User: The target is a bacterial cold shock protein.

Target sequence: MKNATVKWFNAQKGYGFLTDSETKEDVFCHYSQLQMDGFKSLHENDMVEYELGTGAGKDSREQAINVKPILTMKMIEDSLKEDNLHIKTMKDGYGITKYQVVDGNNVLQTDENGMSFMELATYANFEIVEKSA

Starting binder: NRSVSSKEIIDALFFIVKNNEEGYLSEEVLEKVREKFKGVDKEELAERFIEAAEDYFGKDFLKENPDLLEFILALRN

Predicted starting complex, target first:
Amino acid sequence: MKNATVKWFNAQKGYGFLTDSETKEDVFCHYSQLQMDGFKSLHENDMVEYELGTGAGKDSREQAINVKPILTMKMIEDSLKEDNLHIKTMKDGYGITKYQVVDGNNVLQTDENGMSFMELATYANFEIVEKSA
Amino acid sequence: NRSVSSKEIIDALFFIVKNNEEGYLSEEVLEKVREKFKGVDKEELAERFIEAAEDYFGKDFLKENPDLLEFILALRN
């Protein structure tokens, strides 16, 4: 199994690209390969495990198969909803995607400059590197 | 007319798909593809892209992604 983060995924089109965590190469990902219940989609920065498979035809161009979500925006979002908290997405001054958390009255609960995906995961009590708050 | 390999077609197809994150493809992307395949028969080029997309992504891929099909057909111009 290989590890990747989602570079982008277009839910309407049903495909996107993963960036392999080791090689840093982009790998095509079609929604049919996502191992999840319900609507098959991913968000930027989602963490997944996957295998390399071959595409159709005789070309050696590889794509992601058996894509298993490990830590996703949906998992974090569902956990925060239990506390009536919601995620806001923003861009920082360098165009990098950042995250804020607001309550049911849209009152900011987190740093106004936004958090990275990993900081958001830590805020929601997901353990990725064995560290806890 | 210049001949073109299957590898060149597949690599360019992936370039096109990667640039379609927002659901539209810019004139800059179109011009880059035209320059890369300068001298290739334009009707043949479009047919090769359609065939590759269907072989690699499946028969329904371009039907589900009409903006990609429109882009490929624009290569005829």

All structures and binding changes here come from a prediction model's assessment of each interface, not from measurement.

What does the binder substitution N65L do?

Reply: N65 lies in a loop, with no assignable contacts because the starting binder has no reliable placement on the target. Computed binding goes down. The mutant cannot be placed either, so contacts offer no explanation, and the start remains the current lead.

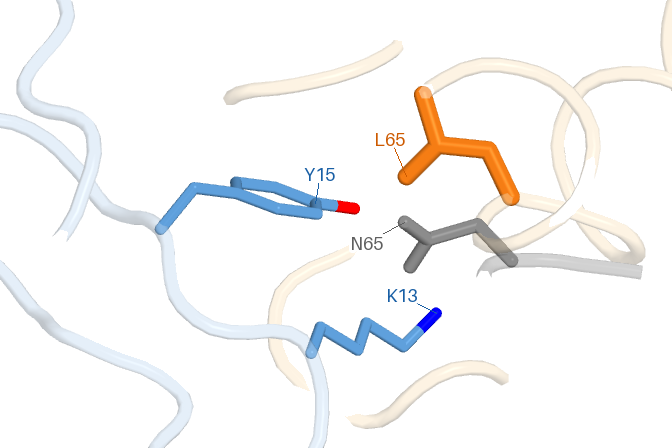
N65L near target K13 and Y15, with the old side chain gray, the new one orange and target residues blue. Here and below, any dashes link polar atoms that lie close in one sampled model; only those that persist from model to model count as bonds in the text.

User: What about D11L/E21Q/D67P?

Reply: These sit in helix 1, a loop and helix 4, respectively, with no known partners. Together they are predicted to destabilize the complex. The binding mode stays uncertain, and no single substitution can be blamed.

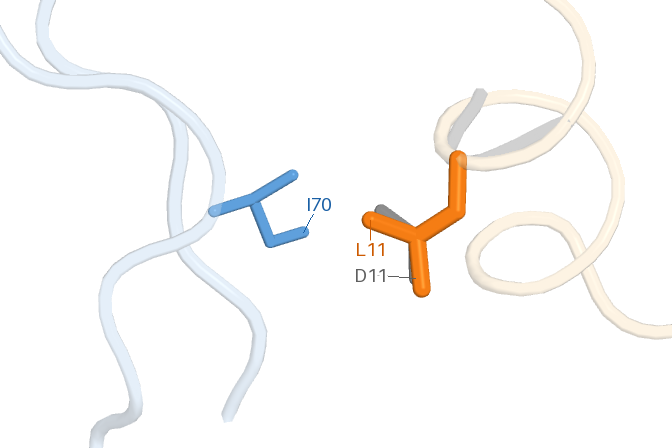
D11L near target I70, with the old binder superimposed on the new pose.

User: And K18L?

Reply: K18 is in helix 1, its contacts likewise undefined. Leucine is predicted to stabilize the complex, making this the current lead. The binder now has a defined position, with L18 against target F17 and D26 and its backbone hydrogen-bonded to target W8. A nonpolar side chain plausibly helps this version of the binder settle onto the aromatic surface.

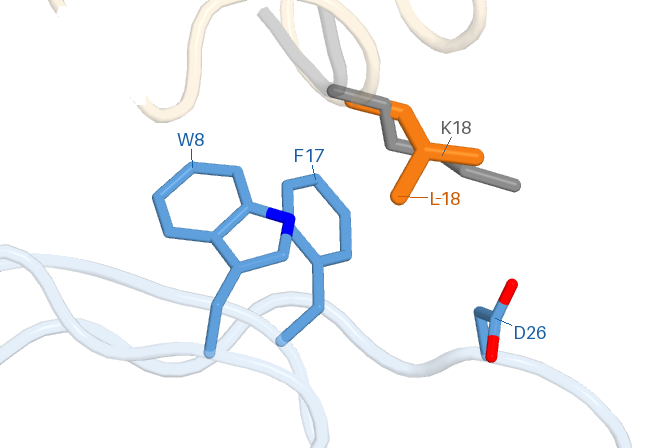
K18L with target W8, F17 and D26.

User: What happens on adding F14Y/Y56E?

Reply: F14, in helix 1, rests on target F17, F28 and R61. Y56, in helix 3, touches target G55, S60, R61 and Q63 and hydrogen-bonds to the backbone of R61 and E62. Computed binding goes up sharply, and both substitutions join the current lead.

Y14 keeps the ring contacts and adds a hydrogen bond to target Q63. E56 hydrogen-bonds to target S60 and the R61 backbone, and through its own backbone to Q63. Elsewhere, binder S6 and I10 engage target D59, and binder N20 bonds to target Y15. The richer polar network probably helps, though this pair cannot apportion the credit.

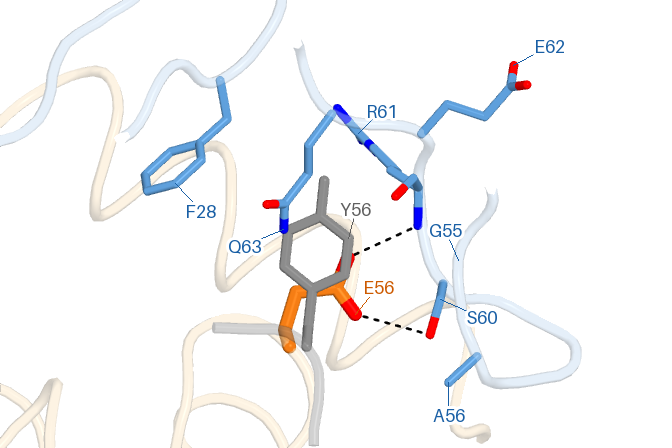
Y56E among target residues including S60, R61, E62 and Q63.

User: How does I10K fare?

Reply: I10, in helix 1, leans on target D59. Lysine is predicted to destabilize the complex. It hydrogen-bonds to the D59 backbone and new bonds form between the two main chains, but binder S6, Y14 and E56 lose their hydrogen bonds to target D59, Q63 and S60, respectively. A positive charge beside an aspartate looks attractive, yet accommodating it seems to disturb the surrounding network.

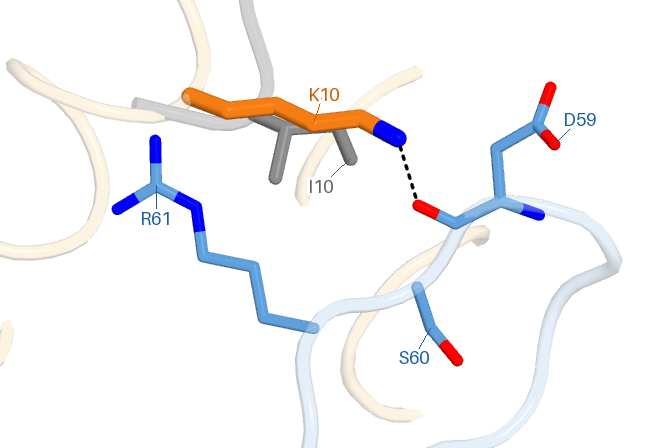
I10K beside target D59, S60 and R61.

User: What does E64I/D67E/L68I do?

Reply: Loop residue E64 has no consistent partner. In helix 4, D67 forms a salt bridge with target K13, and L68 grazes target Y15. Computed binding goes up, so the current lead takes all three.

I64 now lies against target K13, E67 keeps the bridge, and I68 still only brushes Y15. Binder N65 also gains packing and a hydrogen bond with K13, while binder S6 trades its bond to target D59 for simple contact. Lysine has a hydrocarbon stem as well as a charged tip, and accommodating both may explain the gain.

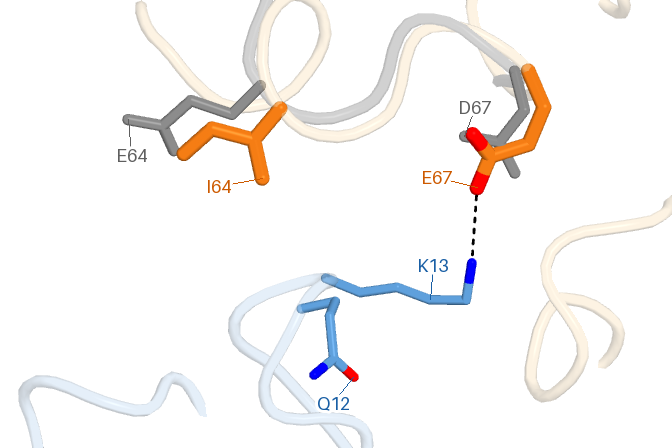
D67E and E64I with target Q12 and K13.

User: And D11N?

Reply: D11, in helix 1, makes a salt bridge with target R61. Computed binding is essentially unchanged, and the current lead keeps aspartate. N11 hydrogen-bonds to the same arginine while several other contacts rearrange, suggesting that a neutral polar partner is enough here.

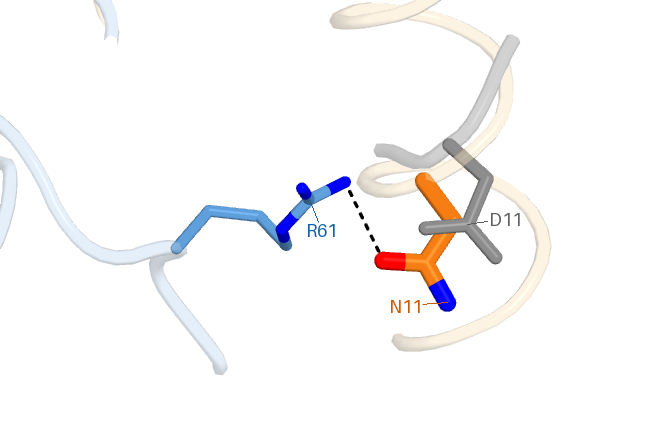
D11N next to target R61.

User: What about E21F/F61M/N65D?

Reply: All three are loop residues. E21 rests on target W8 and bonds through its backbone to target N10, F61 touches target Y15, and N65 contacts target K13 and bonds to its backbone. The mutant is predicted to destabilize the complex severely. It has no dependable placement, perhaps because three contact points change at once.

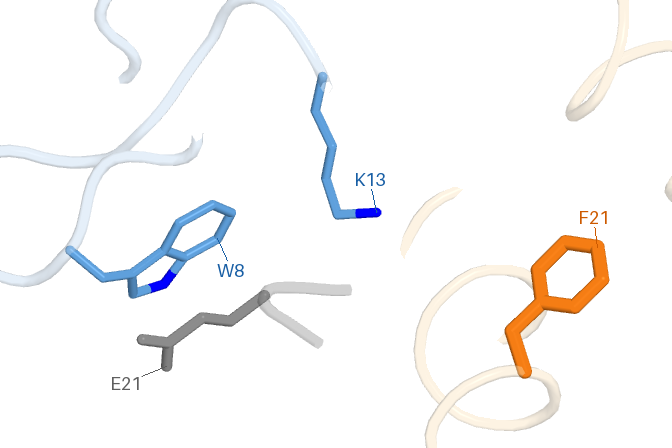
E21F near target W8 and K13, with the mutant overlaid on the earlier pose.

User: How does Y14R/F57Y compare?

Reply: Y14 sits on target F17, F28 and R61 and bonds to Q63, while F57, in helix 3, also meets target F28. Computed binding goes down steeply. R14 still touches R61 and bonds to the target D26 backbone, but gives up both aromatic partners and Q63. Y57 stays on F28, and binder N65 releases target K13. Losing the ring at 14 is the likelier cause, though it is not isolated.

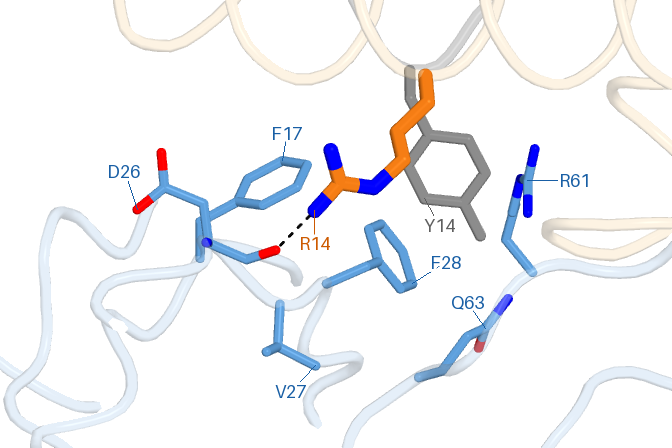
Y14R with target residues including F17, D26, F28, R61 and Q63.

User: What does E21K do?

Reply: E21 lies against target W8, with its backbone bonded to target N10. Reversing the charge leaves computed binding about level, and the current lead stands. K21 preserves both interactions, although binder N65 loses its bond to the target K13 backbone. Position 21 apparently relies on its main chain and hydrocarbon portion more than its charge.

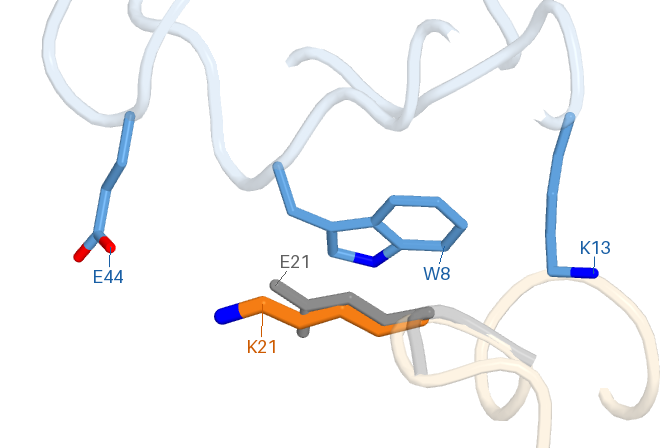
E21K near target W8, K13 and E44.

User: And Y14F/E67D/L73K?

Reply: Y14 contacts target F17, F28, R61 and Q63, E67 pairs with target K13, and L73, in helix 4, makes no lasting target contact. This combination is predicted to destabilize the complex greatly. F14 retains only F28 and R61, D67 keeps the salt bridge, and K73 finds no partner. Binder N20 also loses its bond to target Y15. Poorer contact with the aromatic surface may contribute, as might an effect of L73K on the binder's own fold.

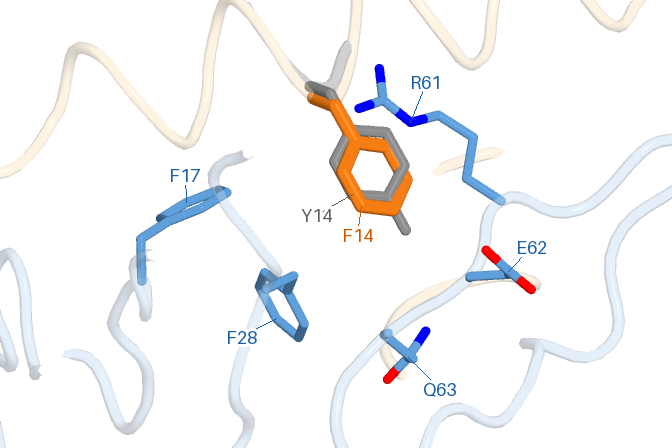
Y14F with target F17, F28, R61, E62 and Q63.

User: What about Y14F alone?

Reply: This removes just the hydroxyl that bonds to target Q63. Computed binding goes down, though less than for the triple mutant. The ring still meets target F17, F28 and R61, but the Q63 bond is gone, and other hydrogen bonds are exchanged across the interface. The hydroxyl therefore seems useful in itself, and E67D, L73K or both probably added to the previous loss.

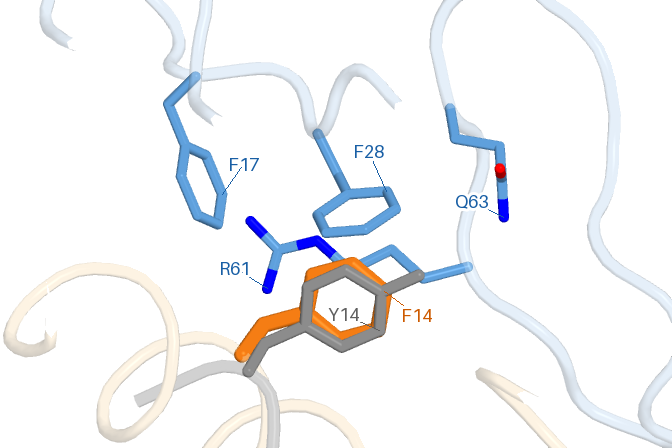
Y14F with target F17, F28, R61 and Q63.

User: How does E67R fare?

Reply: E67 supplies the salt bridge from helix 4 to target K13. Arginine is predicted to destabilize the complex. It has no persistent target contact, and although binder N20 now touches K13, binder E21 loses its backbone bond to target N10. Both aspartate and glutamate form the bridge, so negative charge is probably what matters at 67.

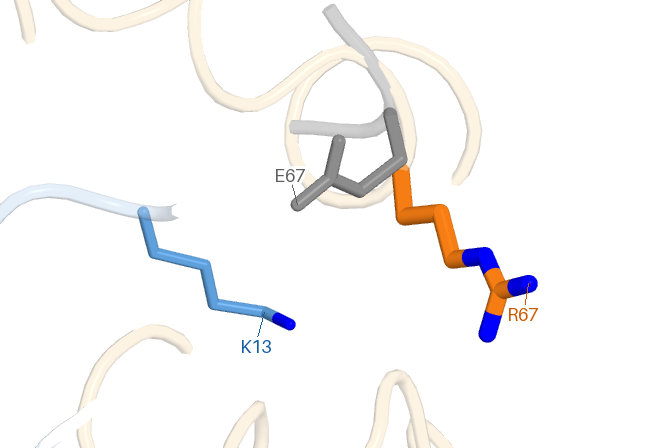
E67R beside target K13.

User: What happens with Y14E/E21L?

Reply: Y14 covers target F17, F28 and R61 and bonds to Q63, while E21 engages target W8 and N10. Computed binding goes down a long way, and no trustworthy arrangement emerges. Since position 21 tolerated lysine, suspicion falls on placing a carboxylate against two phenylalanines, but E21L cannot be cleared.

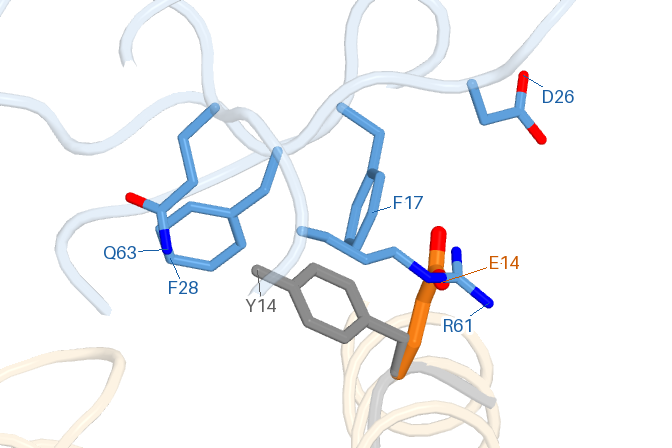
Y14E overlaid on the earlier pose, with target F17, D26, F28, R61 and Q63.

User: And N20D/E21T?

Reply: In the loop after helix 1, N20 hydrogen-bonds to target Y15, and E21 contacts target W8 and N10. The pair is predicted to destabilize the complex strongly. D20 swaps Y15 for a salt bridge with target K13, and T21 keeps W8 but loses the N10 bond. Binder L18 leaves target K7, and binder N65 exchanges its K13 contacts for a different hydrogen bond to that lysine. The loop may shift, costing more than the new bridge returns.

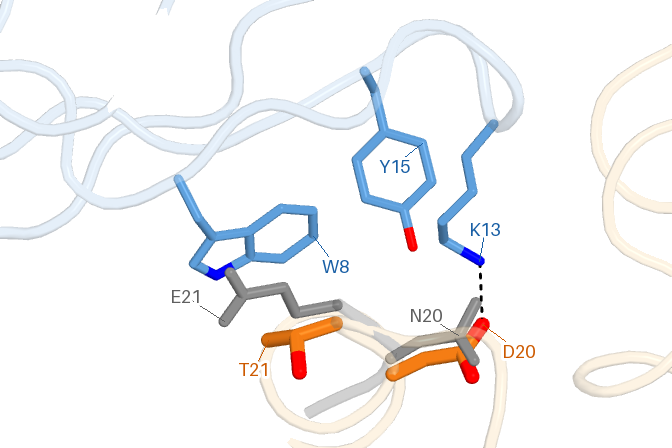
E21T and N20D with target W8, K13 and Y15.

User: What does Y14Q do?

Reply: Y14 offers its ring to target F17, F28 and R61 and its hydroxyl to target Q63. With glutamine, computed binding goes down drastically, and the binder can no longer be positioned with confidence. Glutamine can hydrogen-bond but lacks a broad nonpolar face. Set beside the milder Y14F result, this suggests the ring matters more than the hydroxyl.

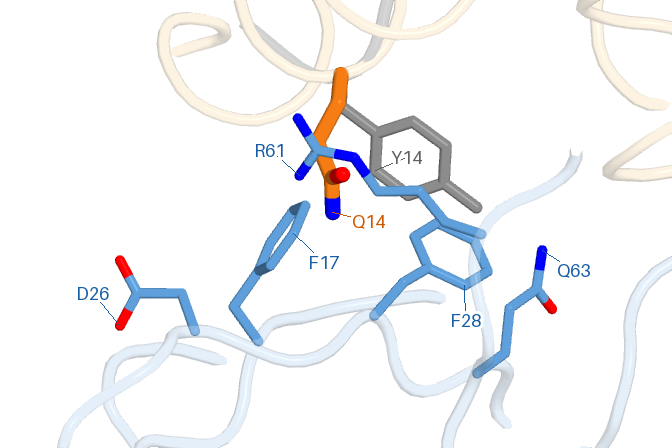
Y14Q superimposed on the earlier pose, near target F17, D26, F28, R61 and Q63.

User: How about E22Q/F57R?

Reply: Loop residue E22 only skims target K13, whereas F57 presses against target F28. A large destabilization of the complex is predicted, with the binding mode left unresolved. Putting a charged group in place of a ring beside F28 is the more plausible cause, although the substitutions are not tested separately.

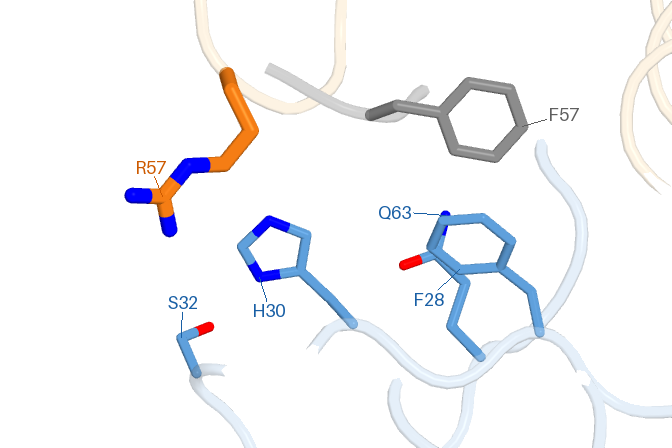
F57R overlaid on the earlier pose, with target F28, H30, S32 and Q63.

User: What about L18K/E21P?

Reply: L18 touches target K7 and F17 and bonds through its backbone to target W8, while E21 contacts target W8 and N10. Computed binding hardly moves, so the current lead is retained. P21 preserves the W8 and N10 interactions. K18 lies on target F17 and forms a salt bridge with target D26, but approaches the like charge of target K7.

Leucine outperformed lysine earlier, so its advantage seems to depend on context. The more developed interface may now accommodate lysine, or proline may offset a loss.

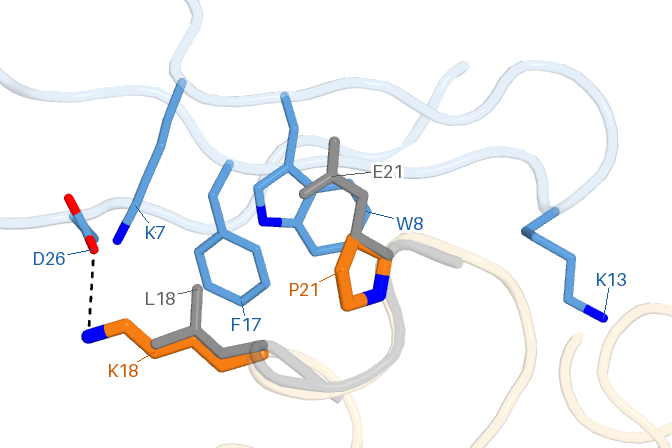
L18K and E21P with target K7, W8, K13, F17 and D26.

User: And F61H?

Reply: F61 reaches from a loop to rest on target Y15. Histidine is predicted to destabilize the complex markedly, and the mutant has no reliable docking position. Its ring is smaller and more polar, so this contact probably needs hydrophobic surface as well as aromatic character.

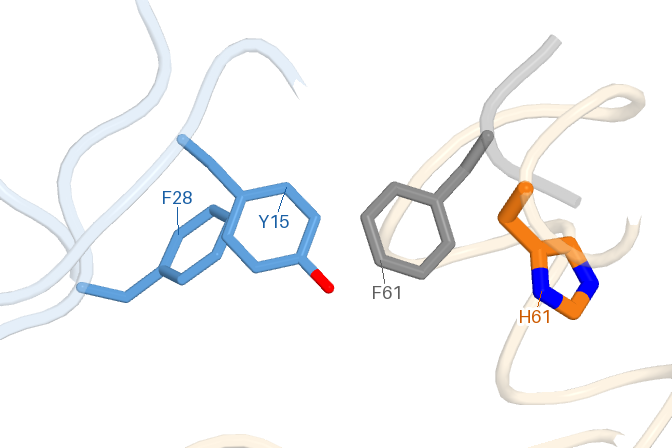
F61H near target Y15 and F28.

User: Which design comes out best, and what does this target want from a binder?

Reply: The best is the current lead, F14Y/K18L/Y56E/E64I/D67E/L68I, with a confidently modelled interface and computed binding far above the start.

Its sequence: NRSVSSKEIIDALYFIVLNNEEGYLSEEVLEKVREKFKGVDKEELAERFIEAAEDEFGKDFLKINPEILEFILALRN

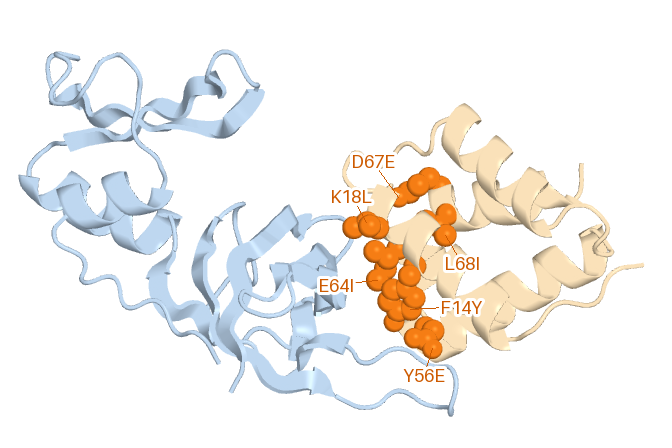
The whole final complex, with the target pale blue, the binder pale orange and side chains that differ from the start as orange spheres.

The predictions favor covering the target's exposed aromatic residues with hydrophobic side chains. The clearest preference is tyrosine at binder position 14, its ring on target F17, F28 and R61 and its hydroxyl bonded to Q63. Phenylalanine is favored at 61 against target Y15, and probably at 57 against target F28. Binder V17 and L18 extend this patch, though lysine at 18 is tolerated alongside P21.

Around that patch, the predictions favor an acid at binder 67 for target K13, with binder I64 and N65 lying along the same lysine. Binder E56 hydrogen-bonds to target S60, binder N20 to target Y15, and binder I10 rests on target D59. Position 11 accepts aspartate or asparagine opposite target R61. Position 21 appears tolerant as long as its contact with target W8 and backbone bond to target N10 survive.

The changes to avoid, by these predictions, are removing the ring at 14, putting polar side chains in place of F61 and probably F57, and introducing positive charge at 10 or 67. A new salt bridge or hydrogen bond is no guarantee of better computed binding when it displaces contacts already in place.